Scientist: What chemical problem does this site on the sulfotransferase domain-containing protein from Gammaproteobacteria incertae sedis pose for a minibinder?

Colleague: It offers an exposed strand edge, with backbone groups available for hydrogen bonding, amid valines, arginines and acidic residues. A binder has to cover the nonpolar parts without stranding polar groups away from water. All structures and outcomes here are computed, and no experiment backs them.

Scientist: The target sequence is: MKSGTTSLYQYLIQHPQIKRAQRKEVHYFNSGRINAGDTYKLGEKWYRSHFPLRMEMRGKICGEATPMYLLYPHVPARIHQTKPDTKLILLLRNSTERAISHYFHEINRDCEVLPIMEALEAEDSRLEKSLNTNNFQSNEYRCHAYKLRGHYRKQIERYLQFFDREQLLILNSERLFTQPEETLREVYQFLDVDDGYKIPDLKPRNVGTRRTVVNAEVYDYLNRYFAPHNEALFELLGERYDW

The starting binder, our first baseline, is: MYSIEAELEKVEENGLYRIYTILVTSDDGTEEYFRLFISRPERIFTEEEVIQIFLELYRKNFL

Modelled complex:
Amino acid sequence: MKSGTTSLYQYLIQHPQIKRAQRKEVHYFNSGRINAGDTYKLGEKWYRSHFPLRMEMRGKICGEATPMYLLYPHVPARIHQTKPDTKLILLLRNSTERAISHYFHEINRDCEVLPIMEALEAEDSRLEKSLNTNNFQSNEYRCHAYKLRGHYRKQIERYLQFFDREQLLILNSERLFTQPEETLREVYQFLDVDDGYKIPDLKPRNVGTRRTVVNAEVYDYLNRYFAPHNEALFELLGERYDW
Amino acid sequence: MYSIEAELEKVEENGLYRIYTILVTSDDGTEEYFRLFISRPERIFTEEEVIQIFLELYRKNFL
């Protein structure tokens, strides 16, 4: 499950006004897996313990990056309850490529056993119970939402119910890799930090060599599936990605 | 013995990948299209190399 958030996080913590959290992915708002417990039930003090002390934060900011937050419908409300004035960065990846990469990730974890086209066609049926019962902690919802996770406009609209548009910076993941300095300048401006700072290390993270082959039918299916969802997203954004 | 012919039809770049469209023609004349994704940080391969990479994955995943 790759969205470029590892690279973006590693770029950001190199800025002198941005402090590193204890770990990149805290998994608090999505009721993450920590031992036998729901992380959200551990409370706000547990969450805040992952960040530097107030005195260390003089003139600086800190954040965490949990890509899974975007999927879960209840996360925006929880974030708003905890820090209503927060800034949110949403890093979006080409929906077809994300779905294919997601499928092979689940194959490699032994969580998926169906051939790719069967898994894609079965998704609605697999997710039905979880959606009807609002059980977003099910294995099916967490592991097999290959197409649903690409419904970006609906996910963004959930955040807009709680946050002003100016609190959201929505980025094309591919642009981060093709134009990293320009993209970072936008992020710095959004975060209200020195936008002229040039970080020493722009090496991409988690972009190791990958070679994947699918039948063209799979690729065409996903492109047709996502076309109306992507158009709706681009209408919301007022710009188009090359997807 | 079986045999296929694989031929590179198109190369595209999209985000993190270079995407190769491969036409496979079987002994009986059946044609199938495949999309081979190679991460862009990998060097640019020659057409011959791309076909060999494809054939290795094809044999592994589809035969």

What does the edit pair F34H/F62L do?

Colleague: Predicted affinity falls sharply. In the baseline, the binder's third strand pairs with the target's edge, and F34 on that strand and F62 on the helix both rest against target V213. F34 also touches target N215. The variant has no reliable pose, but a polar ring and a smaller side chain plausibly cover the valine less well.

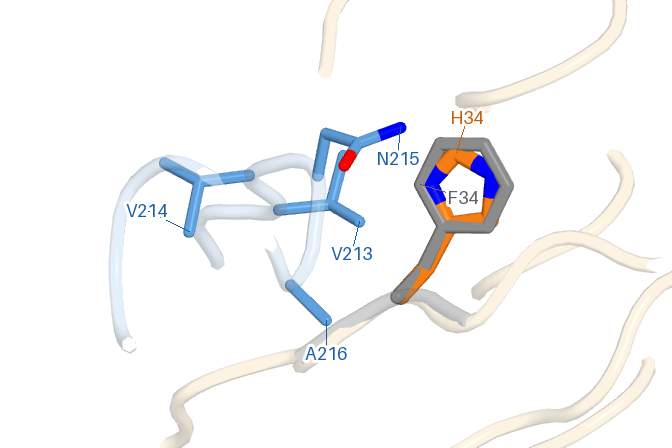
F34H near target V213 to A216, overlaid on the baseline pose, with the old side chain gray, the new one orange and target residues blue. Here and below, any dashes link polar atoms that lie close in one sampled model; the description keeps to bonds found in a majority of the models.

Scientist: How about I53S/F62N, both in the helix?

Colleague: That variant is expected to be a weaker binder. Binder I53 lies against target R211, whose side chain has a nonpolar stem, and F62 against target V213. The new placement is uncertain, though small polar residues would probably serve both surfaces poorly.

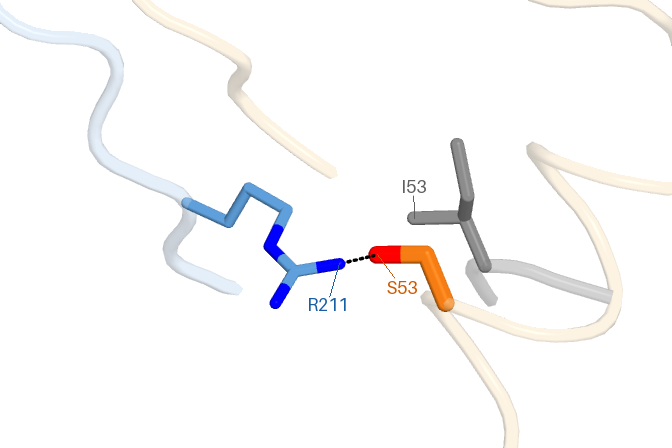
I53S beside target R211.

Scientist: And Y17H/E32D?

Colleague: It comes out behind in the prediction. Y17, on the binder's second strand, leans on target E97, while E32 on the third only grazes target N215. Both replacements are shorter, but without a trustworthy pose I can't say which matters.

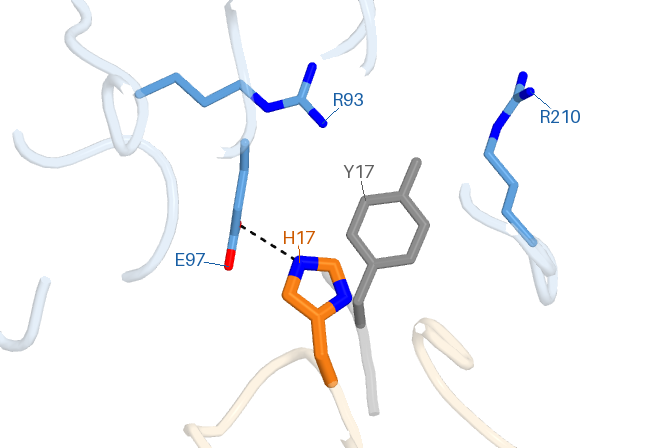
Y17H with target R93, E97 and R210.

Scientist: What happens with Y33D/L57Q?

Colleague: The pair is predicted to destabilize the complex. Binder Y33 bonds to target A216 through the backbone, which aspartate could also do. L57 in the helix nestles against target R211 and V213, where a polar amide may fit badly. That is inference, since the variant's position is unresolved.

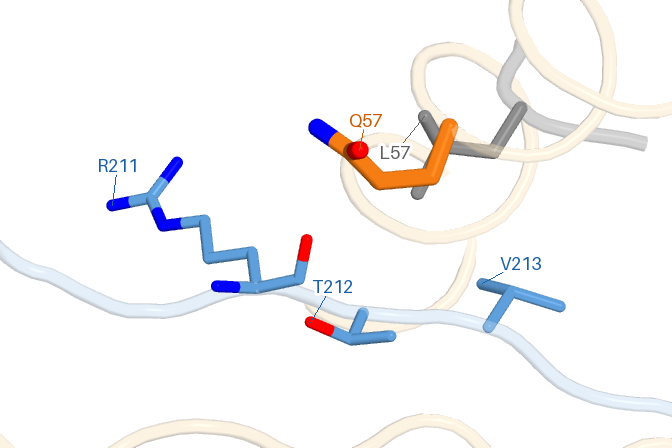
L57Q facing target R211, T212 and V213.

Scientist: What about Y17Q/L36F?

Colleague: Predicted affinity falls. The ring against target E97 is removed, and a bulkier residue replaces binder L36, which only brushes target T212 and V213 from the third strand. No dependable pose emerges to show the cause.

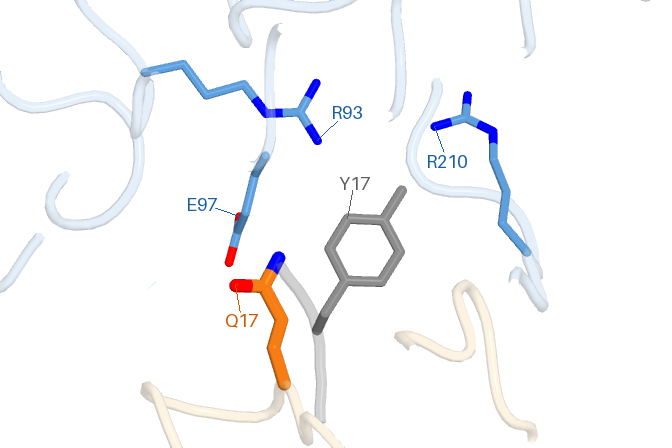
Y17Q overlaid on the baseline pose, near target R93, E97 and R210.

Scientist: And Y17A/F37Q?

Colleague: Predicted affinity is essentially unchanged, so the baseline stays. Binder A17 makes no lasting contact. On the third strand, Q37 keeps the backbone bond to target T212 but gives up the ring's packing on I100, T212 and Y219. Binder I38 gains contact with target R211, while P41 and E42 let go of target V207 and T209. Apparently neither ring is indispensable, which cautions against blaming the earlier losses on Y17 alone.

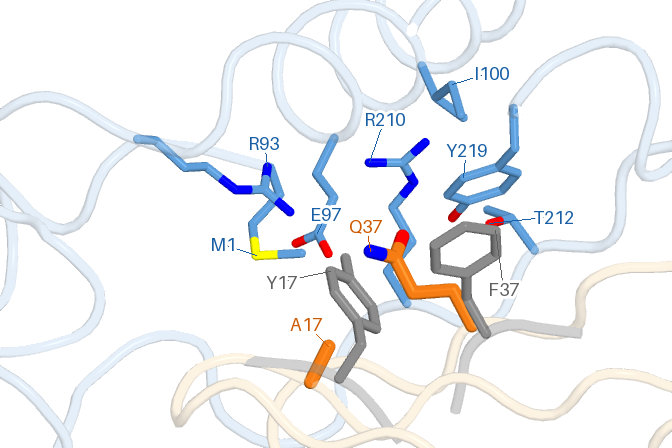
F37Q and Y17A among target residues including E97, I100, T212 and Y219.

Scientist: How does E42R/I53E fare?

Colleague: It is expected to bind more weakly. Binder E42, in a loop, touches target T209 and forms a salt bridge with R211. Arginine there would put like charges together, and glutamate at 53 replaces a nonpolar contact with the same R211. Either could hurt, and the pose is too uncertain to tell.

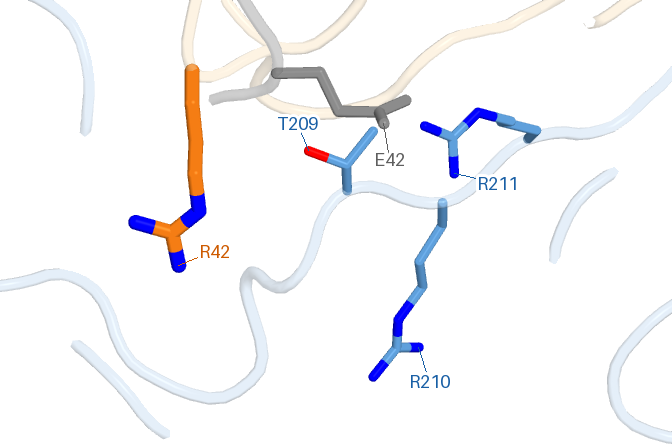
E42R near target T209, R210 and R211.

Scientist: What about Y33P/F34Y?

Colleague: It comes out about level in the prediction and isn't kept. Binder P33 retains the backbone bond to target A216, presumably through its carbonyl, and now packs there too. Y34 still covers target V213 and N215 and adds V214. Binder L57 gains target T212, but F62 leaves V213. A large aromatic ring at 34 seems to preserve the fit.

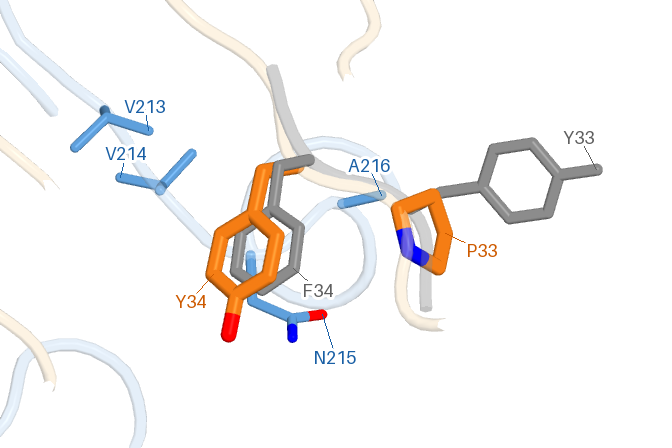
F34Y and Y33P along target V213 to A216.

Scientist: And L16V/L57R?

Colleague: This variant comes out behind in the prediction, with no well-defined pose. L16, in a binder loop, touches target F177, which valine may not reach. Arginine at 57 would bring positive charge to target R211 and V213, a likely mismatch.

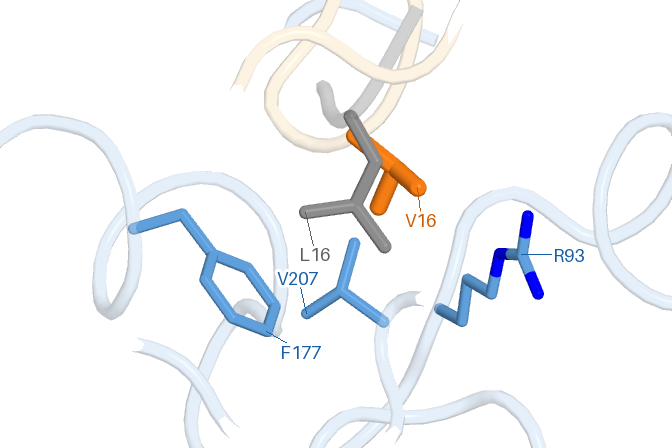
L16V with target R93, F177 and V207.

Scientist: What does F45Y/F54L do?

Colleague: It is predicted to destabilize the complex severely. Binder F45, in a loop, hardly meets target R211, while F54 in the helix sits on V213. Shrinking F54 might loosen that packing or the binder's own core, though no reliable structure confirms it.

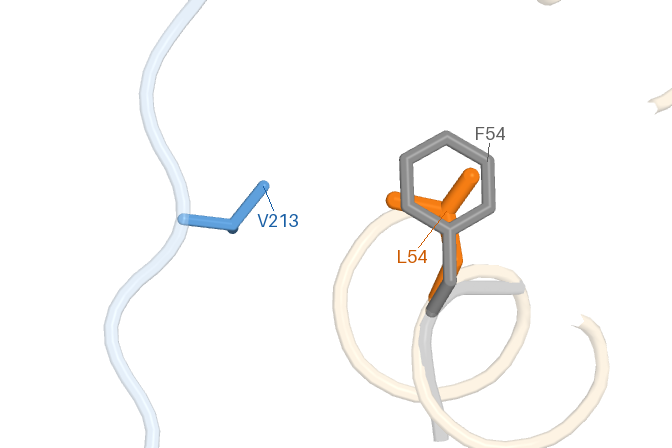
F54L beside target V213.

Scientist: How about I38Q/L57R?

Colleague: Predicted affinity falls steeply. Arginine again replaces the leucine against target R211 and V213, and binder I38, on the third strand, loses its nonpolar character. I38 only skims target R210 and R211, so it may matter more to the binder's fold. The variant cannot be placed with confidence.

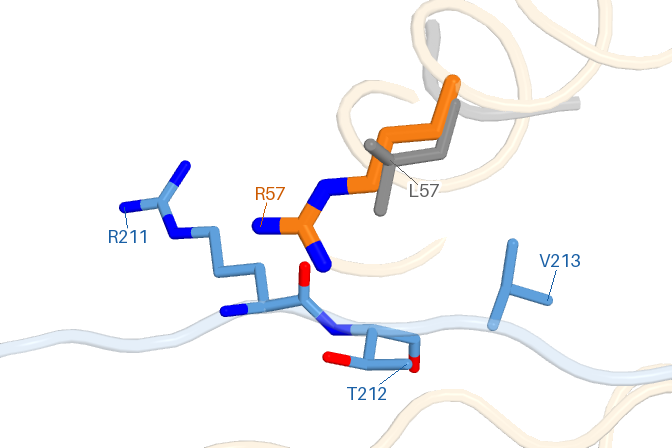
L57R overlaid on the baseline pose, near target R211, T212 and V213.

Scientist: And L16A/I38K?

Colleague: The expectation is a much weaker binder. Alanine offers target F177 little to pack against, and lysine adds positive charge near target R210 and R211. Both are plausible causes, but the pose is again unsettled.

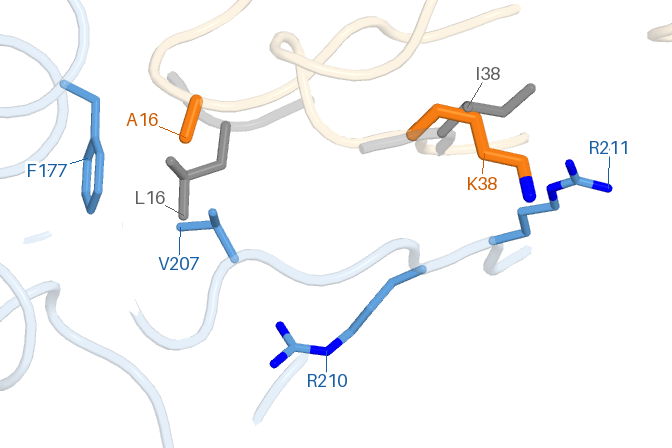
L16A and I38K overlaid on the baseline pose, with target F177, V207, R210 and R211.

Scientist: What happens with Y33K/R35V?

Colleague: Predicted affinity rises sharply, and this becomes the baseline. Both third-strand positions keep their backbone bonds, K33 to target A216 and V35 to V214, and V35 packs on target A216 and Y219 as arginine did. Elsewhere, binder E12 now packs on and hydrogen bonds to target Y219, and the backbone of N14 bonds to target N94, while E42 loses target T209. Valine favors strands and may leave room for E12, but the two edits share the credit.

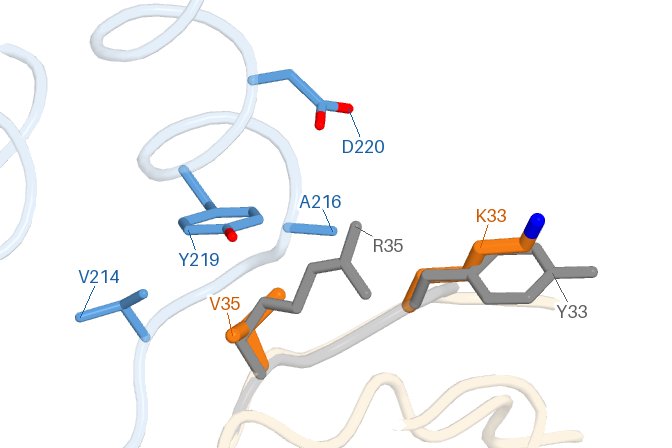
R35V and Y33K with target V214, A216, Y219 and D220.

Scientist: From there, what about E32W/S39E?

Colleague: It comes out far behind in the prediction. Binder W32 finds no stable partner in place of the faint contact with target N215. E39, on the third strand, keeps serine's backbone bond and packing with target R210. Binder Y17, I38 and R40 gain contacts with target R93, R211 and V207, respectively, but the links from E12 to target Y219 and N14 to target N94 disappear. Those losses may outweigh the gains.

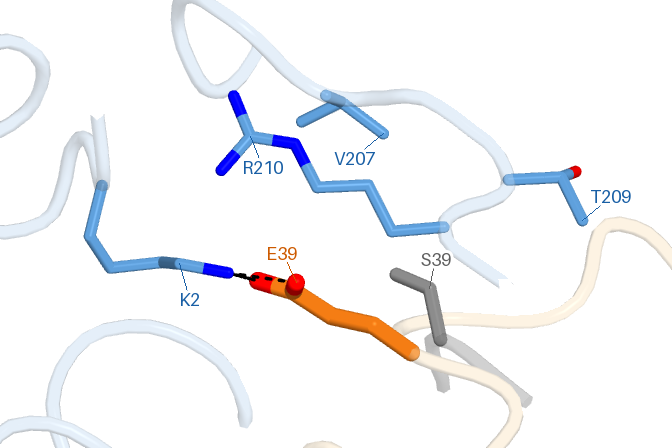
S39E near target K2, V207, T209 and R210.

Scientist: And V35I/I38D?

Colleague: Predicted affinity falls a long way. Binder I35 keeps valine's contacts, D38 forms a salt bridge with target R211, and S39 and R40 add bonds to target R210. Yet the E12 and N14 links vanish here too. Isoleucine may crowd E12, or aspartate may unsettle the strand. A new salt bridge doesn't guarantee a better design.

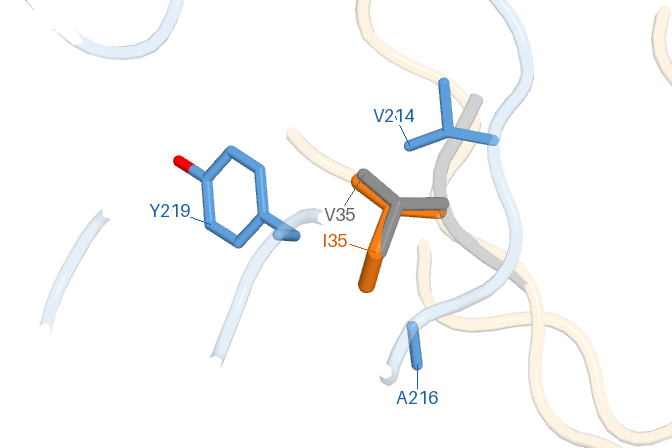
V35I against target V214, A216 and Y219.

Scientist: How does S39P/L57I do?

Colleague: The pair is predicted to stabilize the complex and is carried forward. Binder P39 gives up the backbone bond to target R210 but packs against G208, R210 and R211. I57 preserves the nonpolar contact with target R211 and V213. Binder Y17 trades a bond to target T209 for packing on G208, and E42 leaves target R210. Proline's rigid ring may suit this target loop, though its effect isn't isolated.

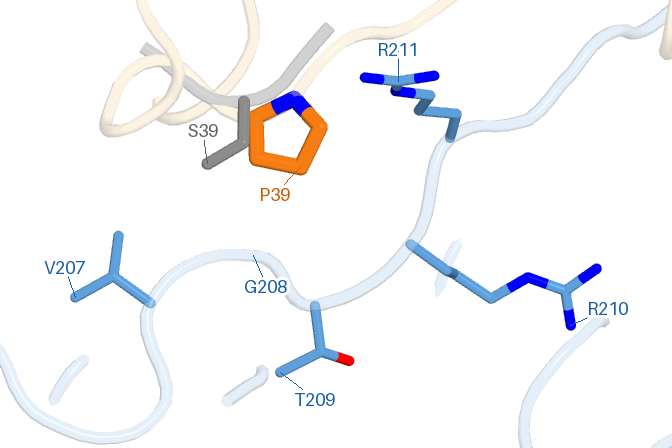
S39P beside target V207 to R211.

Scientist: And N14K/L16H?

Colleague: This variant is expected to be a stronger binder and becomes the baseline. On the binder's first strand, K14 exchanges the backbone bond to target N94 for a salt bridge with D242, plus packing and a hydrogen bond with W243. Binder L16 had been touching target R93 and S173. H16 keeps its backbone bond to target E97, adds hydrogen bonds to E97 and S173, and packs against both, along with E174 and F177. Binder Y17 and P39 gain target T209, although Y17 loses G208 and a backbone bond to E97, and E12 loses its packing on target Y219. Together, the new residues seem to suit this acidic patch.

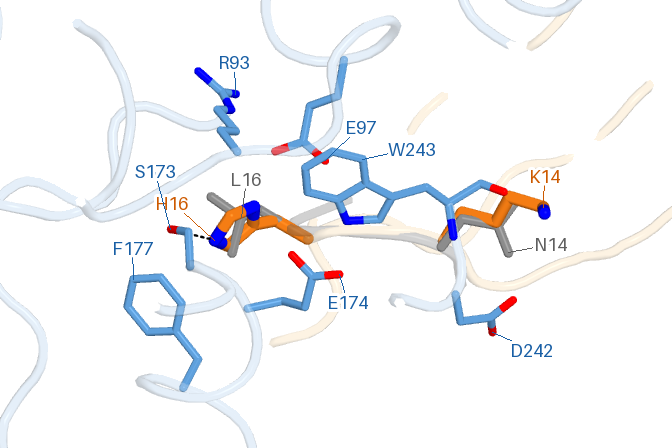
L16H and N14K among target residues including E97, S173, E174, F177, D242 and W243.

Scientist: Which design is best overall?

Colleague: The one carrying N14K/L16H/Y33K/R35V/S39P/L57I, which comes out far ahead of the start in the prediction, with a confidently modelled interface.

Its sequence is: MYSIEAELEKVEEKGHYRIYTILVTSDDGTEEKFVLFIPRPERIFTEEEVIQIFLEIYRKNFL

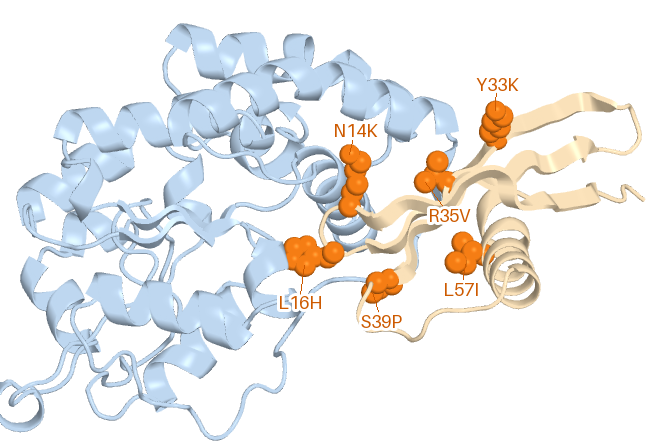
The whole final complex, with the target pale blue, the binder pale orange and side chains that differ from the start as orange spheres.

Scientist: So what does this target want from a binder?

Colleague: The predictions favor a strand that pairs with target T212, V214 and A216 through binder positions 37, 35 and 33. They favor compact valine at 35, with E12 bonding to target Y219, and proline at 39 against the target's loop. Around target V213 and R211, they favor aromatics at binder 34, 54 and 62, aliphatic residues at 53 and 57, and glutamate at 42 for the salt bridge. Toward the target's acidic patch, they favor lysine at 14 and histidine at 16. The rings at 17 and 37 look more negotiable.

They disfavor polar or charged residues at binder 38, 53 and 57, smaller residues at 16, 34, 54 and 62, and positive charge beside target R211. Since every edit comes paired, these preferences are inferences about each position.